How does a small protein take hold of a surface that is oily in some places and charged in others? This site, on an OmpR family DNA-binding response regulator from Sphingomonadales, mixes methionines and other nonpolar side chains with glutamates, which are costly to remove from water.

The target sequence: MTFATSPARRSILIVEDEAMIAMMLEEFLETLGHQVRGVAATLTEARDRVRDGGFDLAILDCHLDGEEVWPIAEMLDRADIPFILSSGGAMDEVPAPFAGRPMLAKPYTIGTISDILAASGEK

The starting design, a 92-residue minibinder: SSEEAKRDLEKLKKKLRKLMRKNPTAKEVGDFYEEKAEQLIKSHVKDPKKRKRKIRLLKLLIRHFKKKMKGKPFDKEYVVEMFVEYVEVLIM

Modelled complex:
């Protein structure tokens, strides 16, 4: 039996305004062995969470209840914390500085989440 | 077993699609899914503490769905896929 390298356990901040989606994502991440440090549903909550720290990866919904998530992405970049963008299918405008970041499409599956987390170990 | 769970999930997916063809309300979808998903959790999650927690999470998720979608159209196939994937993860 060949032992495969286990993926690194991450401490993850979720920025998502729909409680149902956040709950699903949290359960998927925990099933994959990751820790969810918190869920922020607004830009204000997300700013506070990023300032507080305590996580090493963020998943950012591109659209937060009619607001743009890009100020949070800028804060994460300054803090050298990697992030994954999440899209609901409608083409959100992704500013050029962030155009190459990993993108997770909704609806999530445990497989697509696992794949993107494995790839996101590349910074 | 993993094979048994796959068969149960496929049956759930088919039943949800059949329900969706009747143009159900969010309440009708949520009630149906709650009943079937709770049965799957009880059948496949053996640890009583984990079982109780997962049923509580299921009920909370469905309450959010019903509230969010009350009186609104929703993407039927998206909901089917999301609900089947969620309970699959809960029973892993």

All the structures here are computer models of binder and target together, so every outcome is a prediction rather than a measurement. The binder faces the target with its third and fourth helices, and each variant makes its swaps in the best design so far.

Problem: On the binder's third helix, Leu57 grazes the target's Met23 and Glu27. On its fourth, Val89 rests against the target's Glu27, Phe28, Thr31 and Ile110. What do L57H and V89Y do together?

Solution: They bring a large predicted loss and are dropped. His57 meets the target's Thr31, and Tyr89 its Leu32 and Ile110. The binder shifts, and its Lys54 loses a salt bridge to target Glu27 while its His64 gains a hydrogen bond there. The new rings may not fit the original arrangement, but neither can be blamed alone.

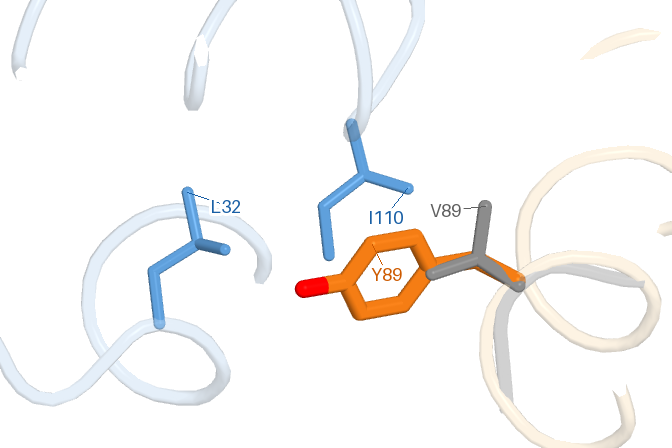
V89Y with the old binder laid onto the new pose, showing the old side chain in gray, the new in orange, and target Leu32 and Ile110 in blue. Dashes in these pictures mark polar contacts in a single prediction; some don't hold up in repeat predictions, and the text doesn't count them.

Problem: What if L57W alone replaces that light touch on the target's Met23 and Glu27?

Solution: Predicted affinity falls steeply, so leucine stays. The model finds no reliable placement for the binder, perhaps because tryptophan's rigid double ring needs more room than this spot offers.

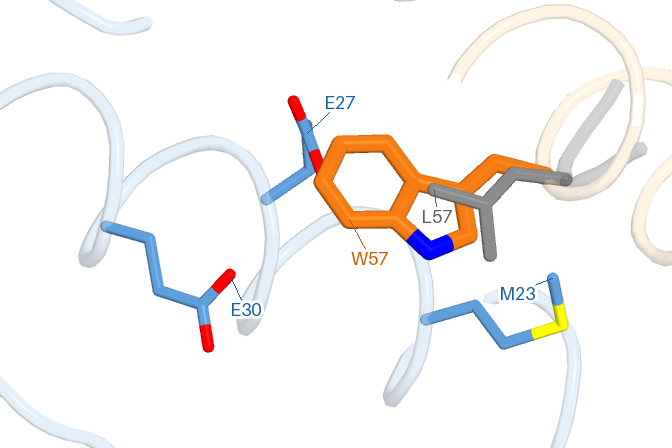
L57W laid onto the earlier design's pose, with target Met23, Glu27 and Glu30.

Problem: The binder's Leu61, in the third helix, lies against the target's Met20 and Met24. How does L61F fare?

Solution: It is predicted to stabilize the complex and joins the best design so far. Phe61 keeps both methionines and adds the target's Met23. Binder His64 also reaches target Met20, and binder Met92 reaches target Thr31. Flexible methionines settle well against aromatic faces, which probably suits the broader ring.

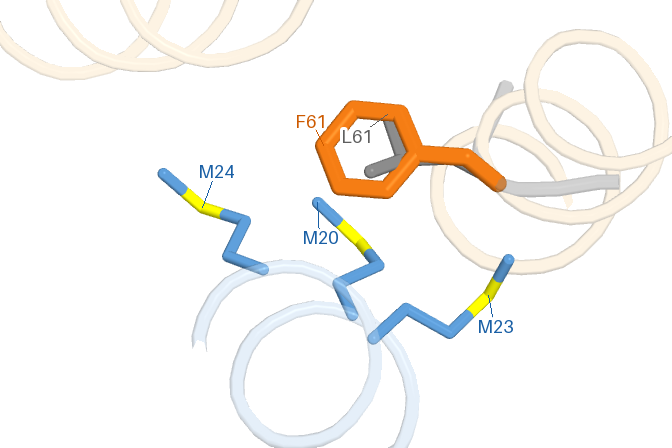
L61F beside target Met20, Met23 and Met24.

Problem: At the binder's tail, Met92 now touches the target's Thr31 and Ile110. What follows from M92R?

Solution: The swap is computed to be strongly unfavorable and is set aside. No dependable bound arrangement emerges. Arginine is long and flexible like methionine, but its charge is probably a poor neighbor for Ile110.

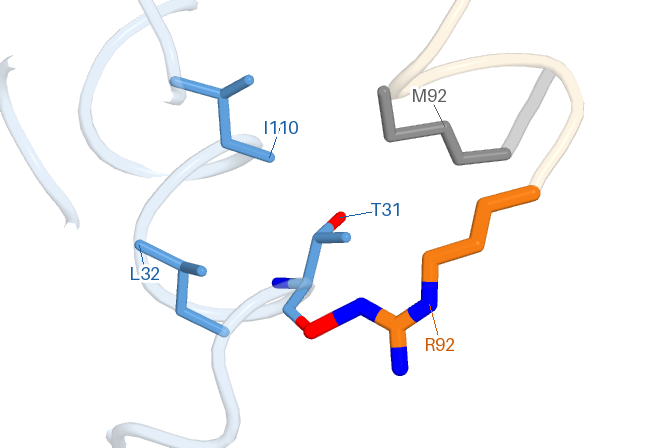
M92R with target Thr31, Leu32 and Ile110.

Problem: In the binder's fourth helix, Tyr78 leans on target Pro107, while Glu85 contacts the target's Phe28 and Thr109 and hydrogen bonds to its Ile110 backbone. What happens with Y78I plus E85Y?

Solution: The pair is predicted to destabilize the complex severely and is not kept. The binder's position becomes uncertain. Removing a ring from the proline, crowding position 85, or both could be responsible.

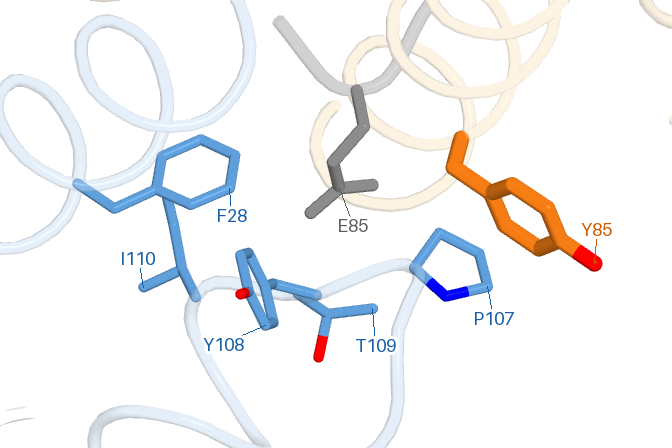
E85Y among target Phe28, Pro107, Tyr108, Thr109 and Ile110.

Problem: Glu81, on the same binder helix, has no consistent contact with the target. Does E81L matter?

Solution: Predicted affinity rises, and Leu81 is carried forward. The leucine has no consistent partner on the target in this model either, so the contacts leave the gain unexplained.

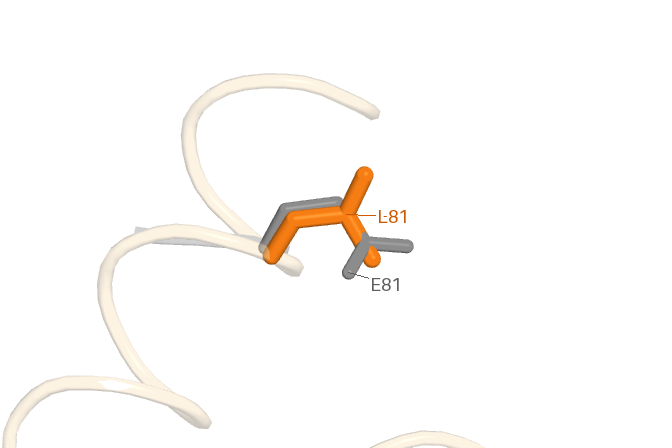
E81L, with no target residue near enough to draw.

Problem: Binder Phe61 covers the target's Met20, Met23 and Met24, and binder Val89 meets its Glu27, Phe28, Thr31 and Ile110. How do F61Y and V89R fare together?

Solution: The predicted loss is large, and both are discarded. The model cannot place the binder with confidence. Each swap puts a polar group into largely nonpolar packing, a plausible cost, though their effects cannot be separated.

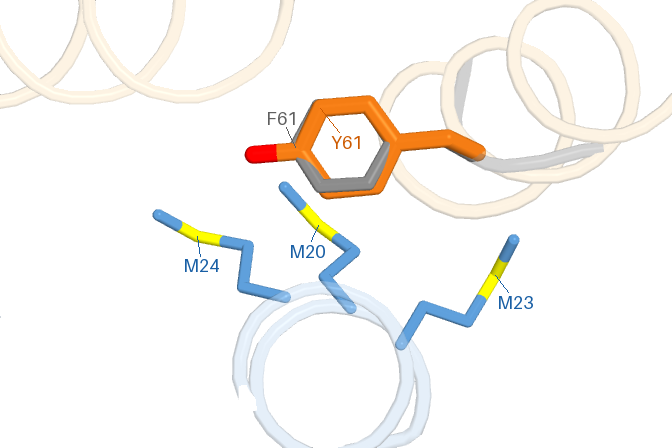
F61Y laid onto the earlier design's pose, with target Met20, Met23 and Met24.

Problem: The binder's Glu85 still touches the target's Phe28, Thr109 and Ile110 backbone. What does E85Y do by itself?

Solution: It is predicted to be very harmful, so glutamate stays. Tyr85 lies against the target's Pro107 and Thr109, without the Phe28 contact or the hydrogen bond. Binder Val89 also loses target Ile110, and binder Leu57 loses target Met23, suggesting that the bulky ring disturbs the wider fit. This swap could account for the earlier loss alongside Y78I.

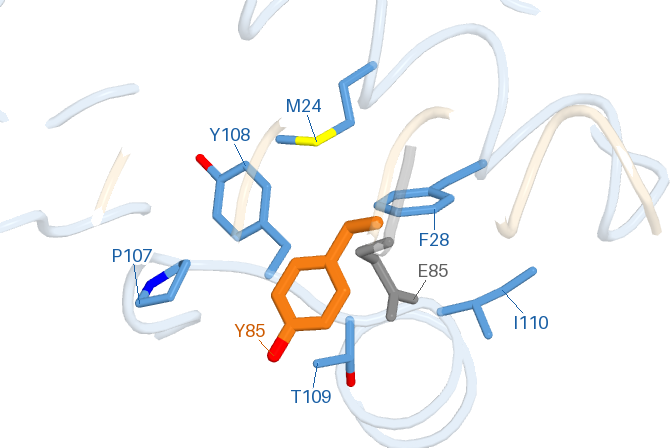
E85Y with target Met24, Phe28 and Pro107 through Ile110.

Problem: His64, in the binder's third helix, sits against the target's Ala19 and Met20. What comes of H64V?

Solution: Predicted affinity falls, and histidine is retained. Val64 keeps Met20 but misses Ala19, and binder Leu57 slips off target Met23. Valine may be too short to span both partners.

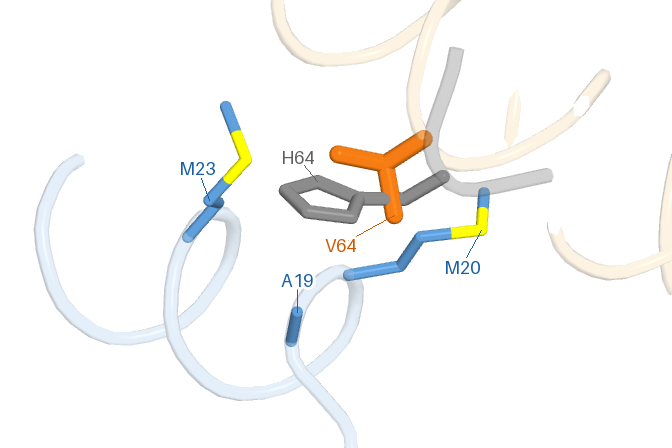
H64V near target Ala19, Met20 and Met23.

Problem: In the best design so far, Leu57 rests on target Met23. What if L57G removes the side chain?

Solution: The swap is predicted to be harmless, but with no advantage it is not adopted. Gly57 only brushes Met23, so the leucine's contact appears to contribute little.

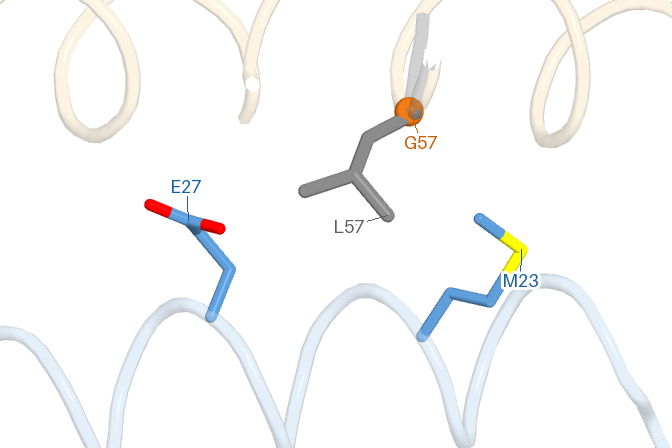
L57G beside target Met23 and Glu27.

Problem: Binder Phe61 touches the target's Met20, Met23 and Met24, and farther along the helix Lys68 lies against target Glu18 in a salt bridge. What do F61M and K68H do?

Solution: Together they are computed to be highly unfavorable, and neither is kept. No trustworthy pose results. Methionine lacks the flat ring, and histidine is shorter than lysine and mostly uncharged, so either swap might explain the loss.

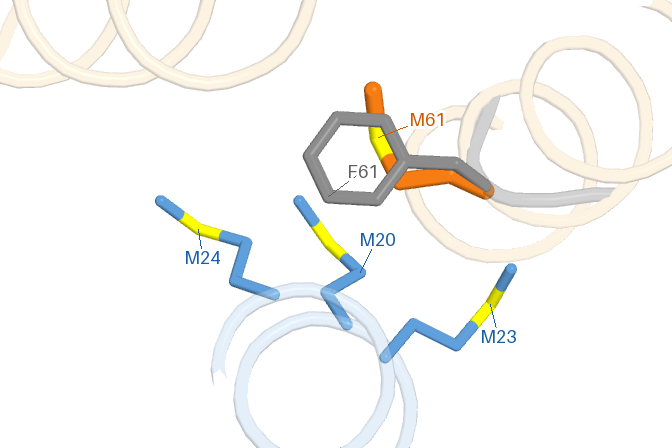
F61M laid onto the earlier design's pose, with target Met20, Met23 and Met24.

Problem: The binder's Phe65, also in the third helix, presses on target Met20. How does F65Y compare?

Solution: Predicted affinity is essentially unchanged, and phenylalanine stays. Tyr65 makes the same contact, suggesting that the ring does the work and the hydroxyl is simply tolerated.

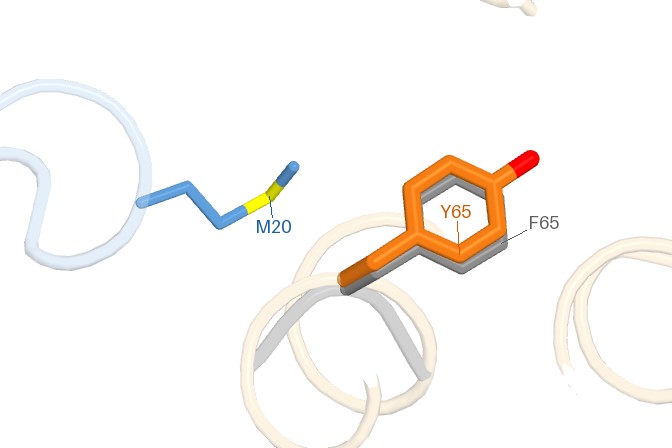
F65Y next to target Met20.

Problem: What if L57M replaces the binder's branched leucine on target Met23 with an unbranched chain?

Solution: There is no clear predicted gain or loss, so Leu57 remains. Met57 also rests on Met23, as might be expected of a similarly sized nonpolar residue.

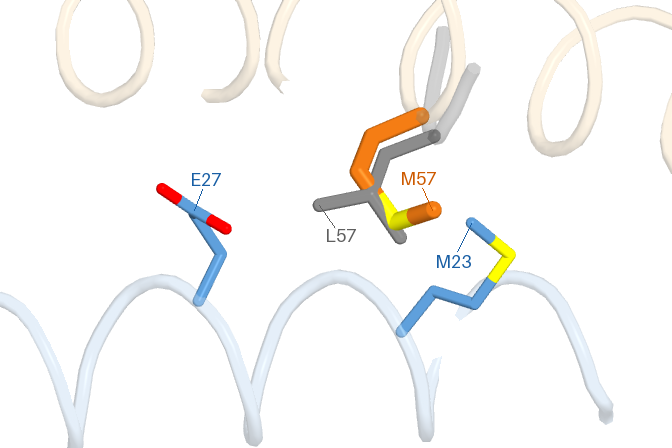
L57M with target Met23 and Glu27.

Problem: Tyr86, in the binder's fourth helix, lies against target Met24. What is the effect of Y86V?

Solution: It is predicted to destabilize the complex greatly and is rejected. The modeled binder has no settled position. Valine probably leaves a gap over Met24, and its branching near the backbone may also suit the helix poorly.

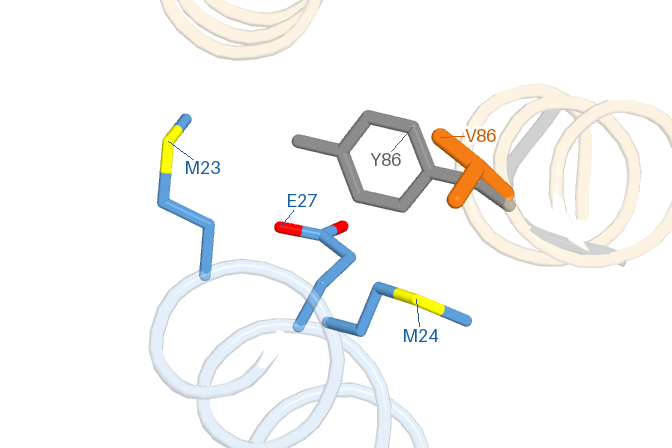
Y86V laid onto the earlier design's pose, with target Met23, Met24 and Glu27.

Problem: What happens when L57A trims the binder's leucine on target Met23 to a methyl group?

Solution: The change is computed to be neutral and is not carried forward. Ala57 hardly reaches Met23. With glycine, alanine and methionine all tolerated, this position seems to ask mainly that its side chain not be too bulky.

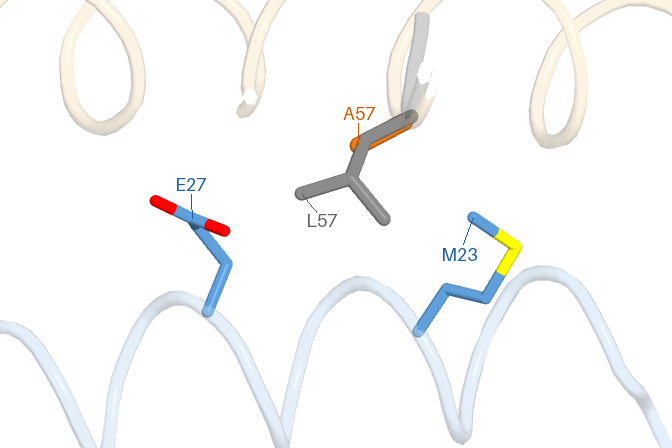
L57A beside target Met23 and Glu27.

Problem: Met69, in the binder's third helix, has no lasting target contact, while binder Glu85 meets the target's Phe28 and Thr109 and hydrogen bonds to its Ile110 backbone. What do M69Y and E85A do together?

Solution: They give a predicted gain, and both are kept. Tyr69 skims the target's Met20, and Ala85 only brushes its Met24, Phe28, Tyr108 and Thr109. Such light contacts explain little. Alanine may favor the helix or avoid burying a charge, and tyrosine may help shelter Met20, but neither can be credited alone.

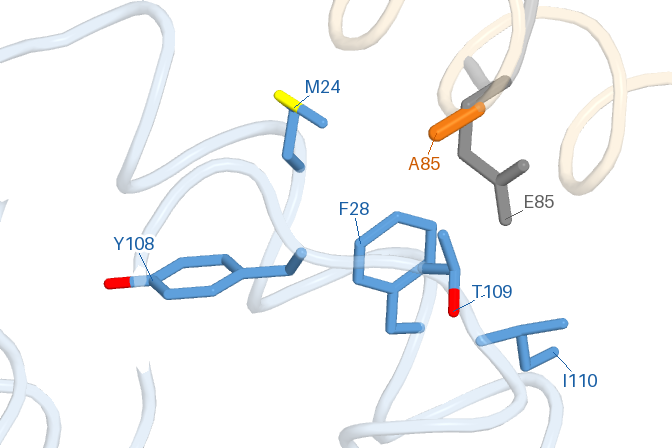
E85A with target Met24, Phe28, Tyr108, Thr109 and Ile110.

The best design overall combines L61F, M69Y, E81L and E85A, for a large predicted gain over the start.

Its sequence: SSEEAKRDLEKLKKKLRKLMRKNPTAKEVGDFYEEKAEQLIKSHVKDPKKRKRKIRLLKLFIRHFKKKYKGKPFDKEYVVLMFVAYVEVLIM

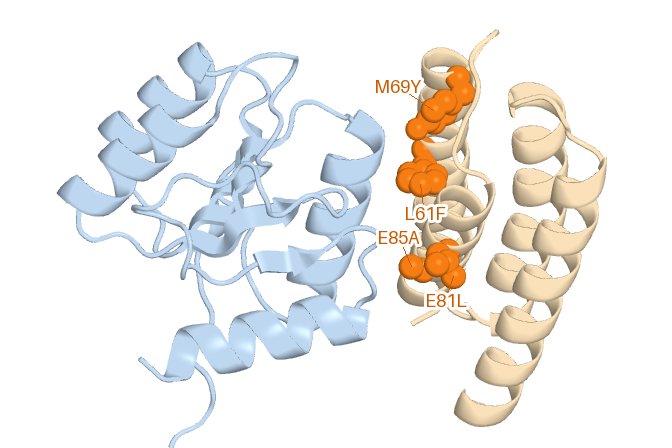
The whole final complex, with the target in pale blue, the binder in pale orange and the side chains that differ from the start as orange spheres.

The predictions favor broad nonpolar cover for the target's Met20, Met23 and Met24. The binder supplies it through rings at Phe61, His64, Phe65 and Tyr86, supported by Leu60 and Met82. Single swaps favor the ring over a smaller aliphatic side chain at positions 61, 64 and 86, while position 65 accepts phenylalanine or tyrosine.

Around that center, binder Val89 meets the target's Glu27, Phe28 and Thr31, and binder Met92 covers its Thr31 and Ile110. Binder Tyr78 and, in the final model, Leu81 rest on target Pro107, with leucine preferred to glutamate at 81. The binder's Lys54 and Lys68 pair with target Glu27 and Glu18, respectively, though neither salt bridge is tested alone.

The predictions argue against tryptophan at binder position 57, tyrosine at 85 and arginine at 92, and less certainly, since those swaps come paired with others, against large or charged residues at 89. They favor a binder with rings over the methionines, modest side chains where room seems limited, and positive charges beside the target's glutamates.